The surface this nanobody covers on its target, a DUF4325 domain-containing protein, runs from a group of beta strands across a short loop to the neighbouring helices. It mixes hydrophobic side chains with polar and charged ones.

Target sequence: MTKIELYNYTGDFAENKDIAKDLRINCIEPNIVNDSVQLDFNNITSATQSFIHALISNVIRINGVDVLDRLYFKNCNDQIKTIINIVVDYVQDGIFIDPEDM

Starting nanobody: QVQLQESGGGLVQAGGSLRLSCTTSGLTFSRSILSWFRQAPGEEREFVGAISISGGSTDYADSVKGRFTISRDNAKNTFYLQMNSLKTEDTAVYYCAASRNFFINDAGDYEYWGQGTQVTVSS

The two are predicted to dock like this:
Amino acid sequence: MTKIELYNYTGDFAENKDIAKDLRINCIEPNIVNDSVQLDFNNITSATQSFIHALISNVIRINGVDVLDRLYFKNCNDQIKTIINIVVDYVQDGIFIDPEDM
Amino acid sequence: QVQLQESGGGLVQAGGSLRLSCTTSGLTFSRSILSWFRQAPGEEREFVGAISISGGSTDYADSVKGRFTISRDNAKNTFYLQMNSLKTEDTAVYYCAASRNFFINDAGDYEYWGQGTQVTVSS
């Protein structure tokens, strides 16, 4: 299992979608094909929907919804859980709005 | 209905080992996460460890890493907590829990719980 501590990249406010994209391409995508990835939100007090979208939406779209059996979210507060659920629902409903995720 | 039942608890000396079992029934979801929690008297339930549905991925609390191992036998719908090098601070009621969600370490994220089994580690 690959474990990513998001605070080390974002500080307490996870908003920068360029950081999210770098984490997705360099840490999530290489490890999710044959292994699990854990995203640790310890010390993250808030996140934007654009950050979460950039972090996980293309992973789910490319690998299919079964990838959610290998993608885990640790130490999330209620706001962050709500945003993650919204993003997952949008991807499953086919709402894809970021051309860079192609 | 989903049911979880723990077994294997008891009294053990410090430095000893114990194996807990959690028998599951009614888990029909491909995304069930199976976890162990524990609760000492006067404390909140504490995450011990989790295992993915596939059984290939595990996560542990820092306090038990290297001493505890979670495994799963899908043919028996059972998962296990092997506890080695037990310490008096490991004394607690141990619970197995299951969730259909992908959030893993907060007791509030788990929908299904066993009744608990007591583990007592004596010095």

Numbering is sequential along each chain, with no antibody scheme applied. All structures and binding changes here are computed, not measured in a lab. Each candidate carries substitutions in the binder and is compared with the parent sequence, the best design up to that point.

## Candidate 1: F102G and N105D

In the binder's CDR3 loop, F102 nestles against target L68, F73, I84 and V88, while N105 hydrogen-bonds to target N75. If we introduce F102G and N105D, should we expect improvement?

Prediction: No, expect a decline. The binder cannot be placed reliably. Removing the ring probably empties a hydrophobic pocket, though N105D may contribute too.

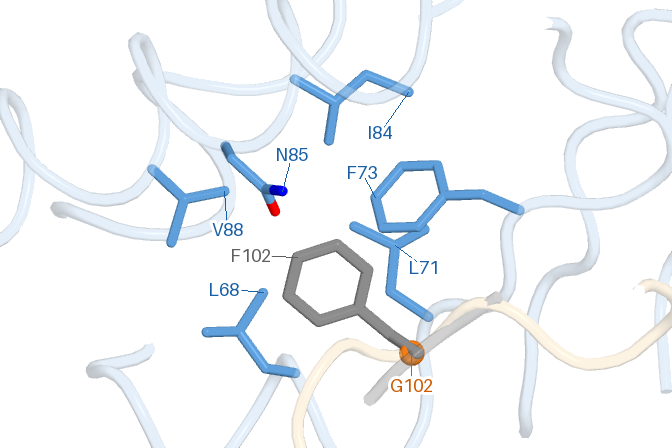
F102G near target L68, F73, I84 and V88, with the old side chain gray, the new one orange and the target's residues blue. The close-ups each come from a single predicted structure, whose polar contacts are dashed; only those that persist from model to model count as bonds in the text.

## Candidate 2: S30T, S57D and F103I

S30 in CDR1 grazes target D69, S57 in CDR2 hydrogen-bonds to target S36, and F103 in CDR3 rests against target F73, C76, K81 and I84. Is this variant predicted to bind better, worse or the same?

Prediction: Worse. No dependable arrangement emerges. Isoleucine may cover less surface than the ring, but the three effects cannot be separated.

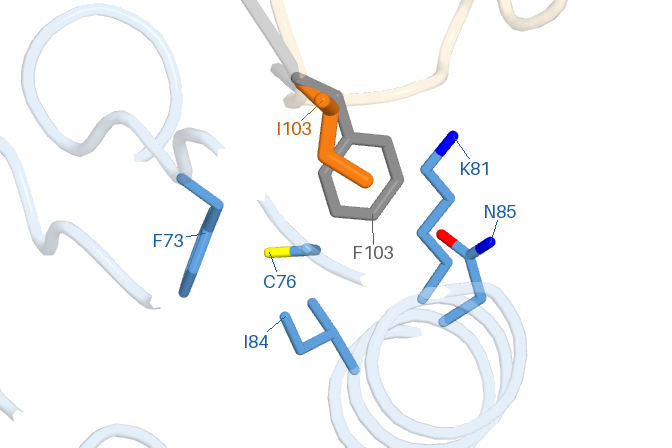
F103I beside target F73, C76, K81 and I84.

## Candidate 3: G108R

G108 in CDR3 makes no lasting contact with the target. Is G108R expected to bind more tightly than the parent sequence?

Prediction: Yes, much more tightly. Arginine forms a salt bridge with target D78, which seems to outweigh the like charge of target K81 nearby. Binder R31 also gains a salt bridge to target D69, and binder I104 reaches target Q38. G108R joins the parent sequence.

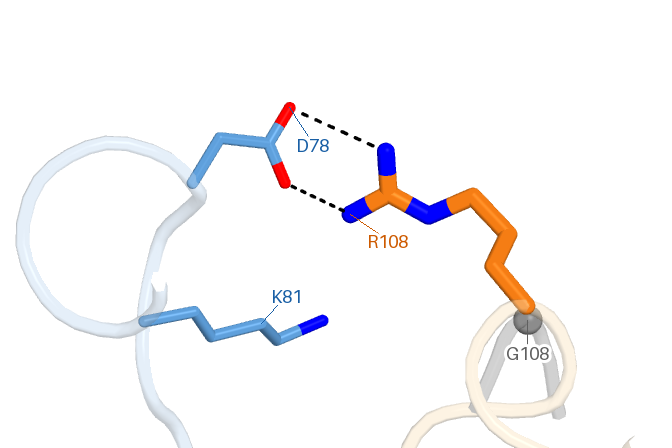
G108R with target D78 and K81.

## Candidate 4: D59F and D109N

D59 in CDR2 forms salt bridges with target K3 and K74, and D109 in CDR3 does so with target K81. Is predicted binding enhanced by D59F with D109N?

Prediction: No, greatly diminished. The binder's position becomes uncertain. Both substitutions remove a negative charge facing lysine, a likely cause.

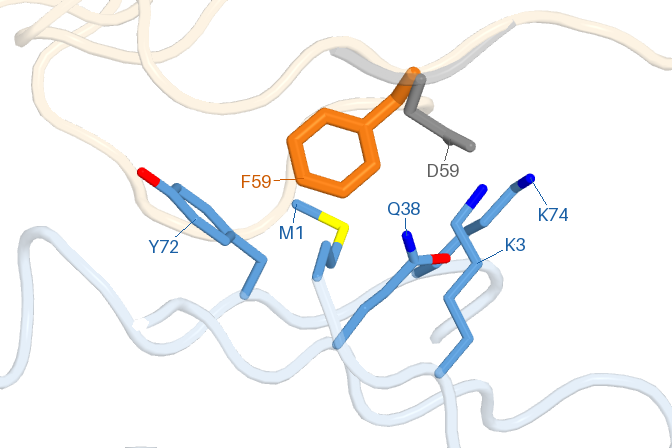
D59F near target K3, Q38 and K74, with the variant laid onto the earlier design's pose.

## Candidate 5: I104L

I104 in CDR3 lies against target Q38, Y72 and K74, and its backbone hydrogen-bonds to that of target F73. Would you keep I104L or drop it?

Prediction: Drop it; modelled binding suffers badly. Leucine retains everything except the K74 contact. It branches farther from the backbone and may fit these particular surroundings less well, but that small contact change hardly explains so large a fall.

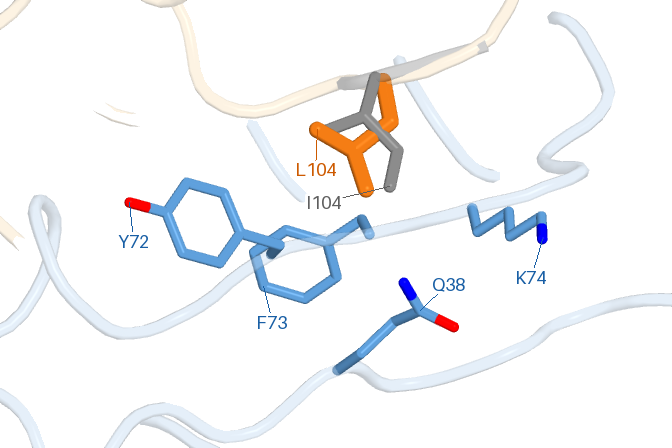
I104L beside target Q38, Y72, F73 and K74.

## Candidate 6: G55S

G55 in CDR2 has no persistent partner on the target. Should we expect G55S to improve the binder?

Prediction: Yes, improvement expected. Serine hydrogen-bonds to target S36, although binder R31 loses its salt bridge to target D69. A small hydroxyl-bearing side chain seems to suit this polar edge. G55S is carried forward.

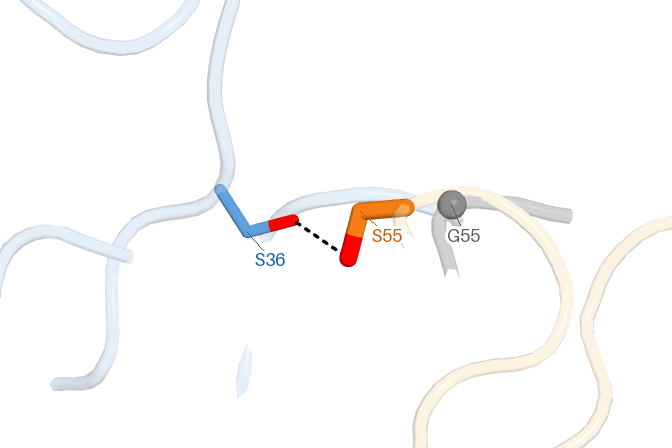
G55S next to target S36.

## Candidate 7: D59E, I104V and R108E

D59 pairs with target K3 and K74 and now hydrogen-bonds to target Q38. I104 contacts target Q38, Y72 and K74, and R108 pairs with target D78. How is this variant predicted to compare with the parent sequence?

Prediction: Far worse. No convincing complex forms. R108E puts a negative charge where D78 could repel it, but the longer acid at 59 and smaller side chain at 104 may also matter.

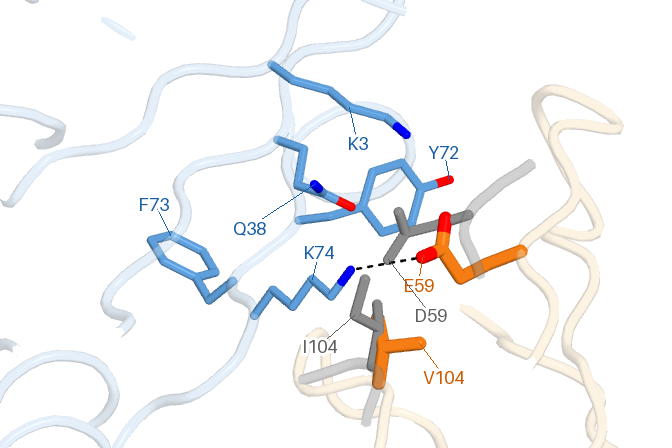
D59E and I104V near target K3, Q38, Y72 and K74.

## Candidate 8: F102I and F103I

Together, these CDR3 phenylalanines cover a patch that includes target L68, F73, C76, I84 and V88. Are two isoleucines expected to bind more tightly?

Prediction: No, much more weakly. The binder finds no reliable placement. Isoleucine is hydrophobic too, so the patch probably needs the size or flat shape of a ring at one or both positions.

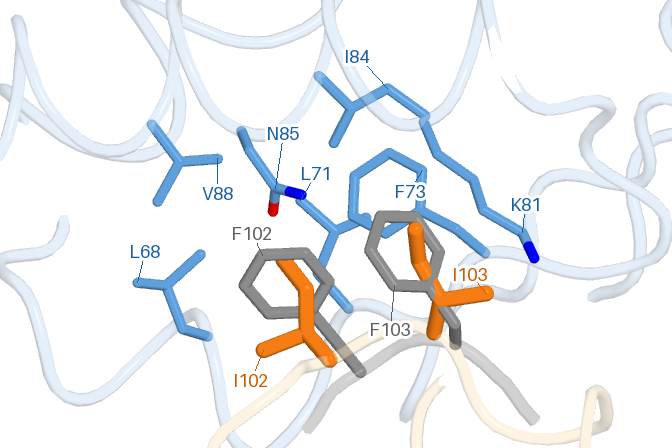
F102I and F103I against target L68, F73, K81, I84 and V88.

## Candidate 9: F102L

The F102 ring spans target L68, F73, I84 and V88, and its backbone hydrogen-bonds to that of F73. Does F102L alone enhance predicted binding?

Prediction: No, it is diminished. Leucine keeps L68, F73 and the backbone bond but misses I84 and V88, and binder I104 loses touch with target Q38. A smaller, nonaromatic side chain probably underfills the pocket.

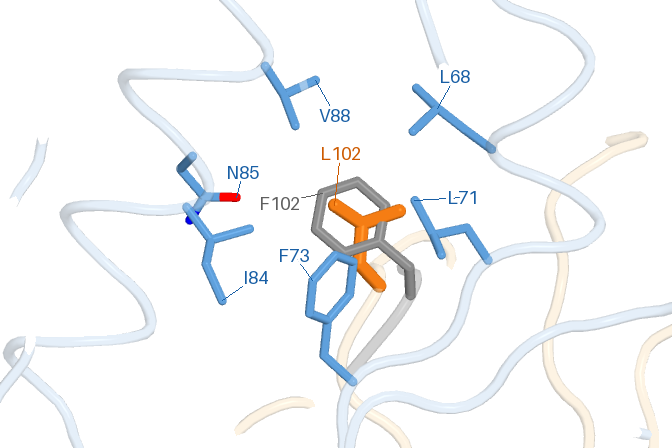
F102L among target L68, F73, I84 and V88.

## Candidate 10: T58Y, N105L and D106E

T58 in CDR2 brushes target M1 and K3. In CDR3, N105 contacts target K74 and hydrogen-bonds to target N75, while D106 pairs with target K81 close to the like charge of target D78. Keep this variant or drop it?

Prediction: Drop it; expected binding falls sharply. The modelled placement is unreliable. Leucine cannot make asparagine's side-chain hydrogen bonds, which is one possible cause among the three.

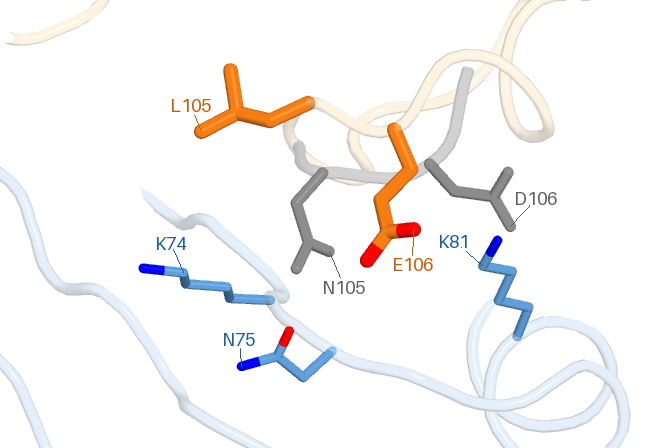
N105L and D106E near target K74, N75 and K81.

## Candidate 11: F102Y

F102 still occupies the pocket lined by target L68, F73, I84 and V88. If we introduce F102Y, should we expect improvement?

Prediction: No, expect no meaningful change. Tyrosine keeps L68, F73 and the backbone bond. Like leucine it loses I84 and V88, but it retains a ring and hydrogen-bonds to target N85, which may compensate. The parent sequence stays.

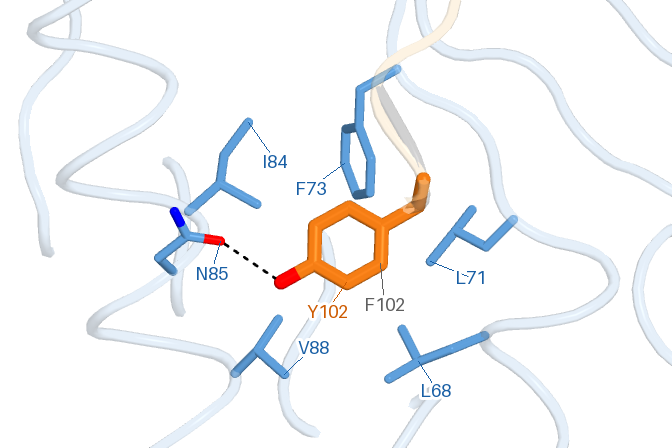
F102Y with target L68, F73, I84, N85 and V88.

## Candidate 12: I104F and D109N

I104 sits against target Q38, Y72 and K74, and D109 forms a salt bridge with target K81. Is the variant predicted to be better, worse or the same?

Prediction: Much worse. There is no trustworthy pose. The ring may crowd the strand surface, the lost charge may loosen the hold on K81, or both.

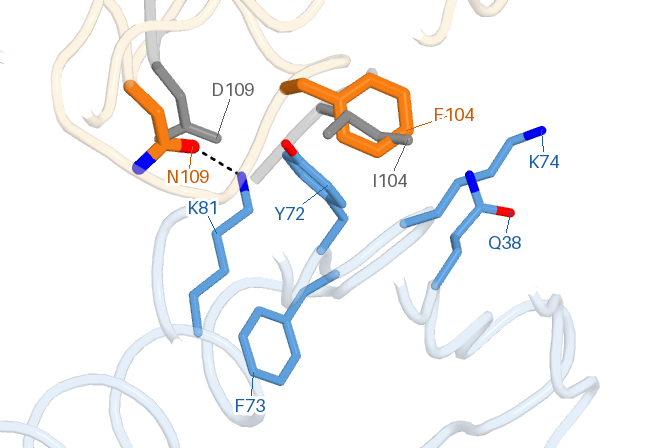
I104F and D109N near target Q38, Y72, K74 and K81.

## Candidate 13: S52G, F102Y and I104L

S52 in CDR2 leans on and hydrogen-bonds to target Y72. F102 fills the pocket beside target F73, and I104 contacts target Q38, Y72 and K74. Is this combination expected to bind more tightly?

Prediction: Yes, more tightly. G52 only skims target Y72, and binder S55 switches its hydrogen bond from target S36 to Y72. Binder S54 loses a bond to the backbone of target D69. Y102 hydrogen-bonds to target N85, while L104 again misses target K74.

Singly, F102Y is predicted to be neutral and I104L, in an earlier parent sequence, very costly, so context matters. Glycine may let CDR2 settle differently around Y72, but S52G is never tested alone. All three substitutions are carried forward.

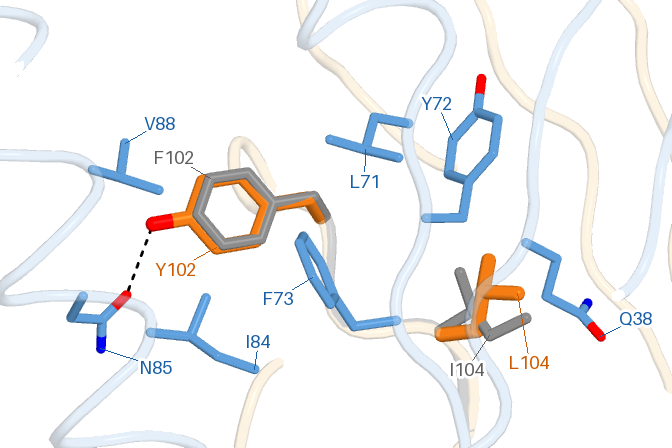
F102Y and I104L with target Q38, Y72, F73, N85 and V88.

## Candidate 14: R31Q and D59N

R31 in CDR1 touches target L68 and makes a backbone hydrogen bond with target D69. D59 engages target K3, K74 and Q38. Does this pair enhance predicted binding?

Prediction: No, it is strongly diminished. The binder shifts, with Q31 meeting target V65. N59 touches target M1 and keeps the Q38 bond but loses the salt bridges. Binder S55 and S57 also lose their hydrogen bonds. Either missing charge could be responsible.

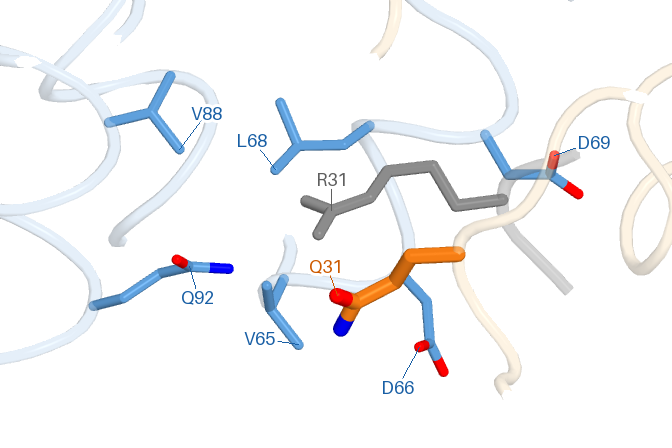
R31Q near target V65, L68 and D69.

## Candidate 15: S32T and N101G

Neither S32 in CDR1 nor N101 in CDR3 contacts the target consistently. Would you keep S32T with N101G or drop it?

Prediction: Keep it; modelled binding improves. The new residues make no steady contacts either, so contacts do not explain the gain. An effect on loop shape is possible. Both enter the parent sequence.

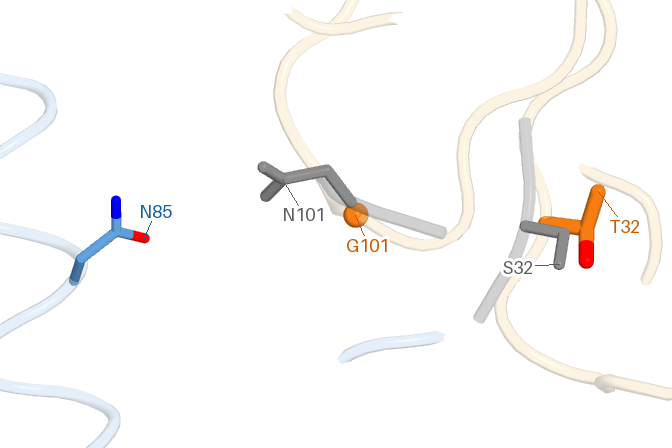
N101G and S32T, with target N85.

## Candidate 16: D59N, Y102F and N105A

D59 pairs with target K3 and K74, Y102 sits in the pocket and hydrogen-bonds to target N85, and N105 hydrogen-bonds to target N75. Should we expect these substitutions to improve the binder?

Prediction: No, expect a steep decline. N59 keeps only its bond to target Q38, and A105 only its contact with K74. F102 stays in the pocket without touching N85 or target L68. Binder S30 and S57 lose contacts too. The combined loss of polar interactions is the likely cost.

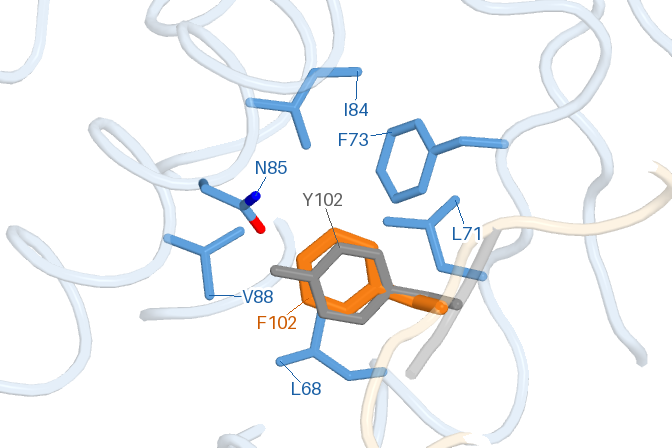
Y102F among target F73, I84, N85 and V88.

## Candidate 17: Y102F

Y102 contacts target L68, F73, I84 and V88, with its hydroxyl reaching target N85. Is Y102F alone predicted to be better, worse or the same?

Prediction: About the same. Phenylalanine retains F73, V88 and the backbone bond, so the hydroxyl appears optional. This points to D59N, N105A or both as the source of the previous decline. Tyrosine stays.

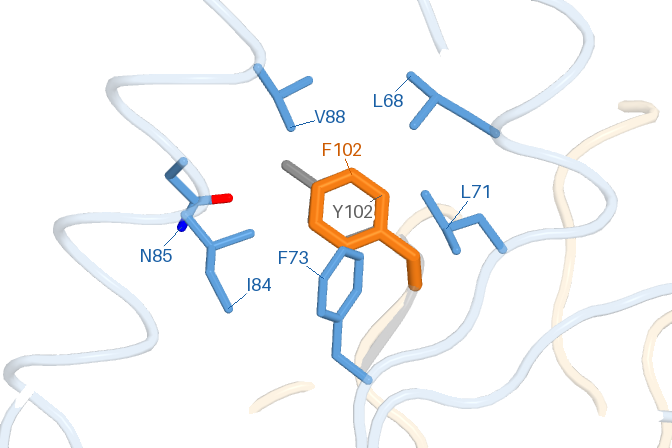
Y102F beside target L68, F73, N85 and V88.

## Candidate 18: D59T and N105Q

D59 forms salt bridges with target K3 and K74, and N105 hydrogen-bonds to target N75, including its backbone. Is this variant expected to bind more tightly?

Prediction: No, far more weakly. T59 bonds to target Q38 but cannot form salt bridges. Q105 touches K74 and misses N75, perhaps because its amide sits too far out. Binder S54 replaces S30 in bonding to target D69, and binder S57 leaves target M1. Either substitution could drive the loss.

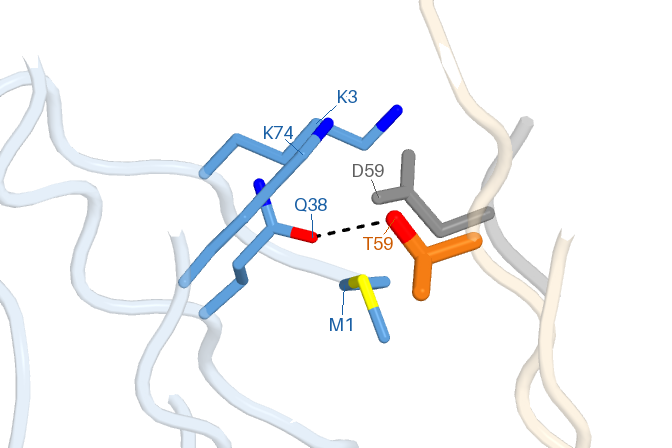
D59T near target M1, K3, Q38 and K74.

## What this target wants

The best design is candidate 15, carrying S32T, S52G, G55S, N101G, F102Y, I104L and G108R. It has a confidently modelled interface and is predicted to bind far better than the starting nanobody.

Final sequence: QVQLQESGGGLVQAGGSLRLSCTTSGLTFSRTILSWFRQAPGEEREFVGAIGISSGSTDYADSVKGRFTISRDNAKNTFYLQMNSLKTEDTAVYYCAASRGYFLNDARDYEYWGQGTQVTVSS

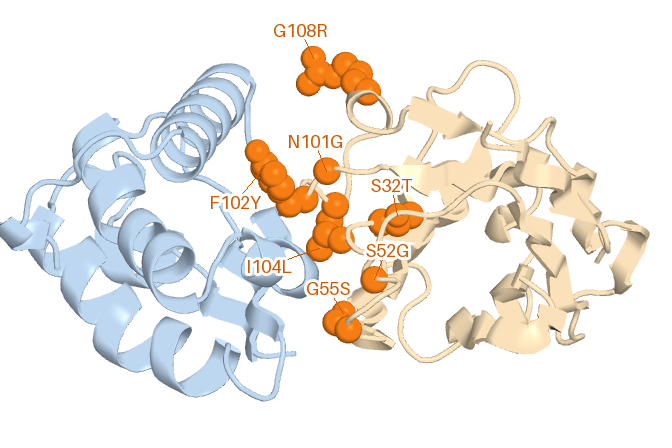
The final complex, with the target pale blue, the binder pale orange and side chains that differ from the start as orange spheres.

The predictions favor a CDR3 whose backbone pairs with target F73 at binder positions 102 and 104. Position 102 wants an aromatic ring, either phenylalanine or tyrosine, and smaller side chains fare worse. F103 covers the adjoining patch, though it is only ever replaced alongside other residues. Position 104 takes isoleucine or leucine depending on its surroundings, with leucine favored only in combination with S52G and F102Y.

Around this core, the predictions favor arginine at binder position 108 facing target D78, and serine at 55 near target S36 and Y72. They also favor keeping binder D59 against target K3 and K74, N105 against target N75, and D106 and D109 against target K81. Every candidate that alters one of those four is predicted to bind worse, though each carries other substitutions too. Avoid shrinking the aromatic pair or removing those charges, and treat even similar-looking swaps with caution.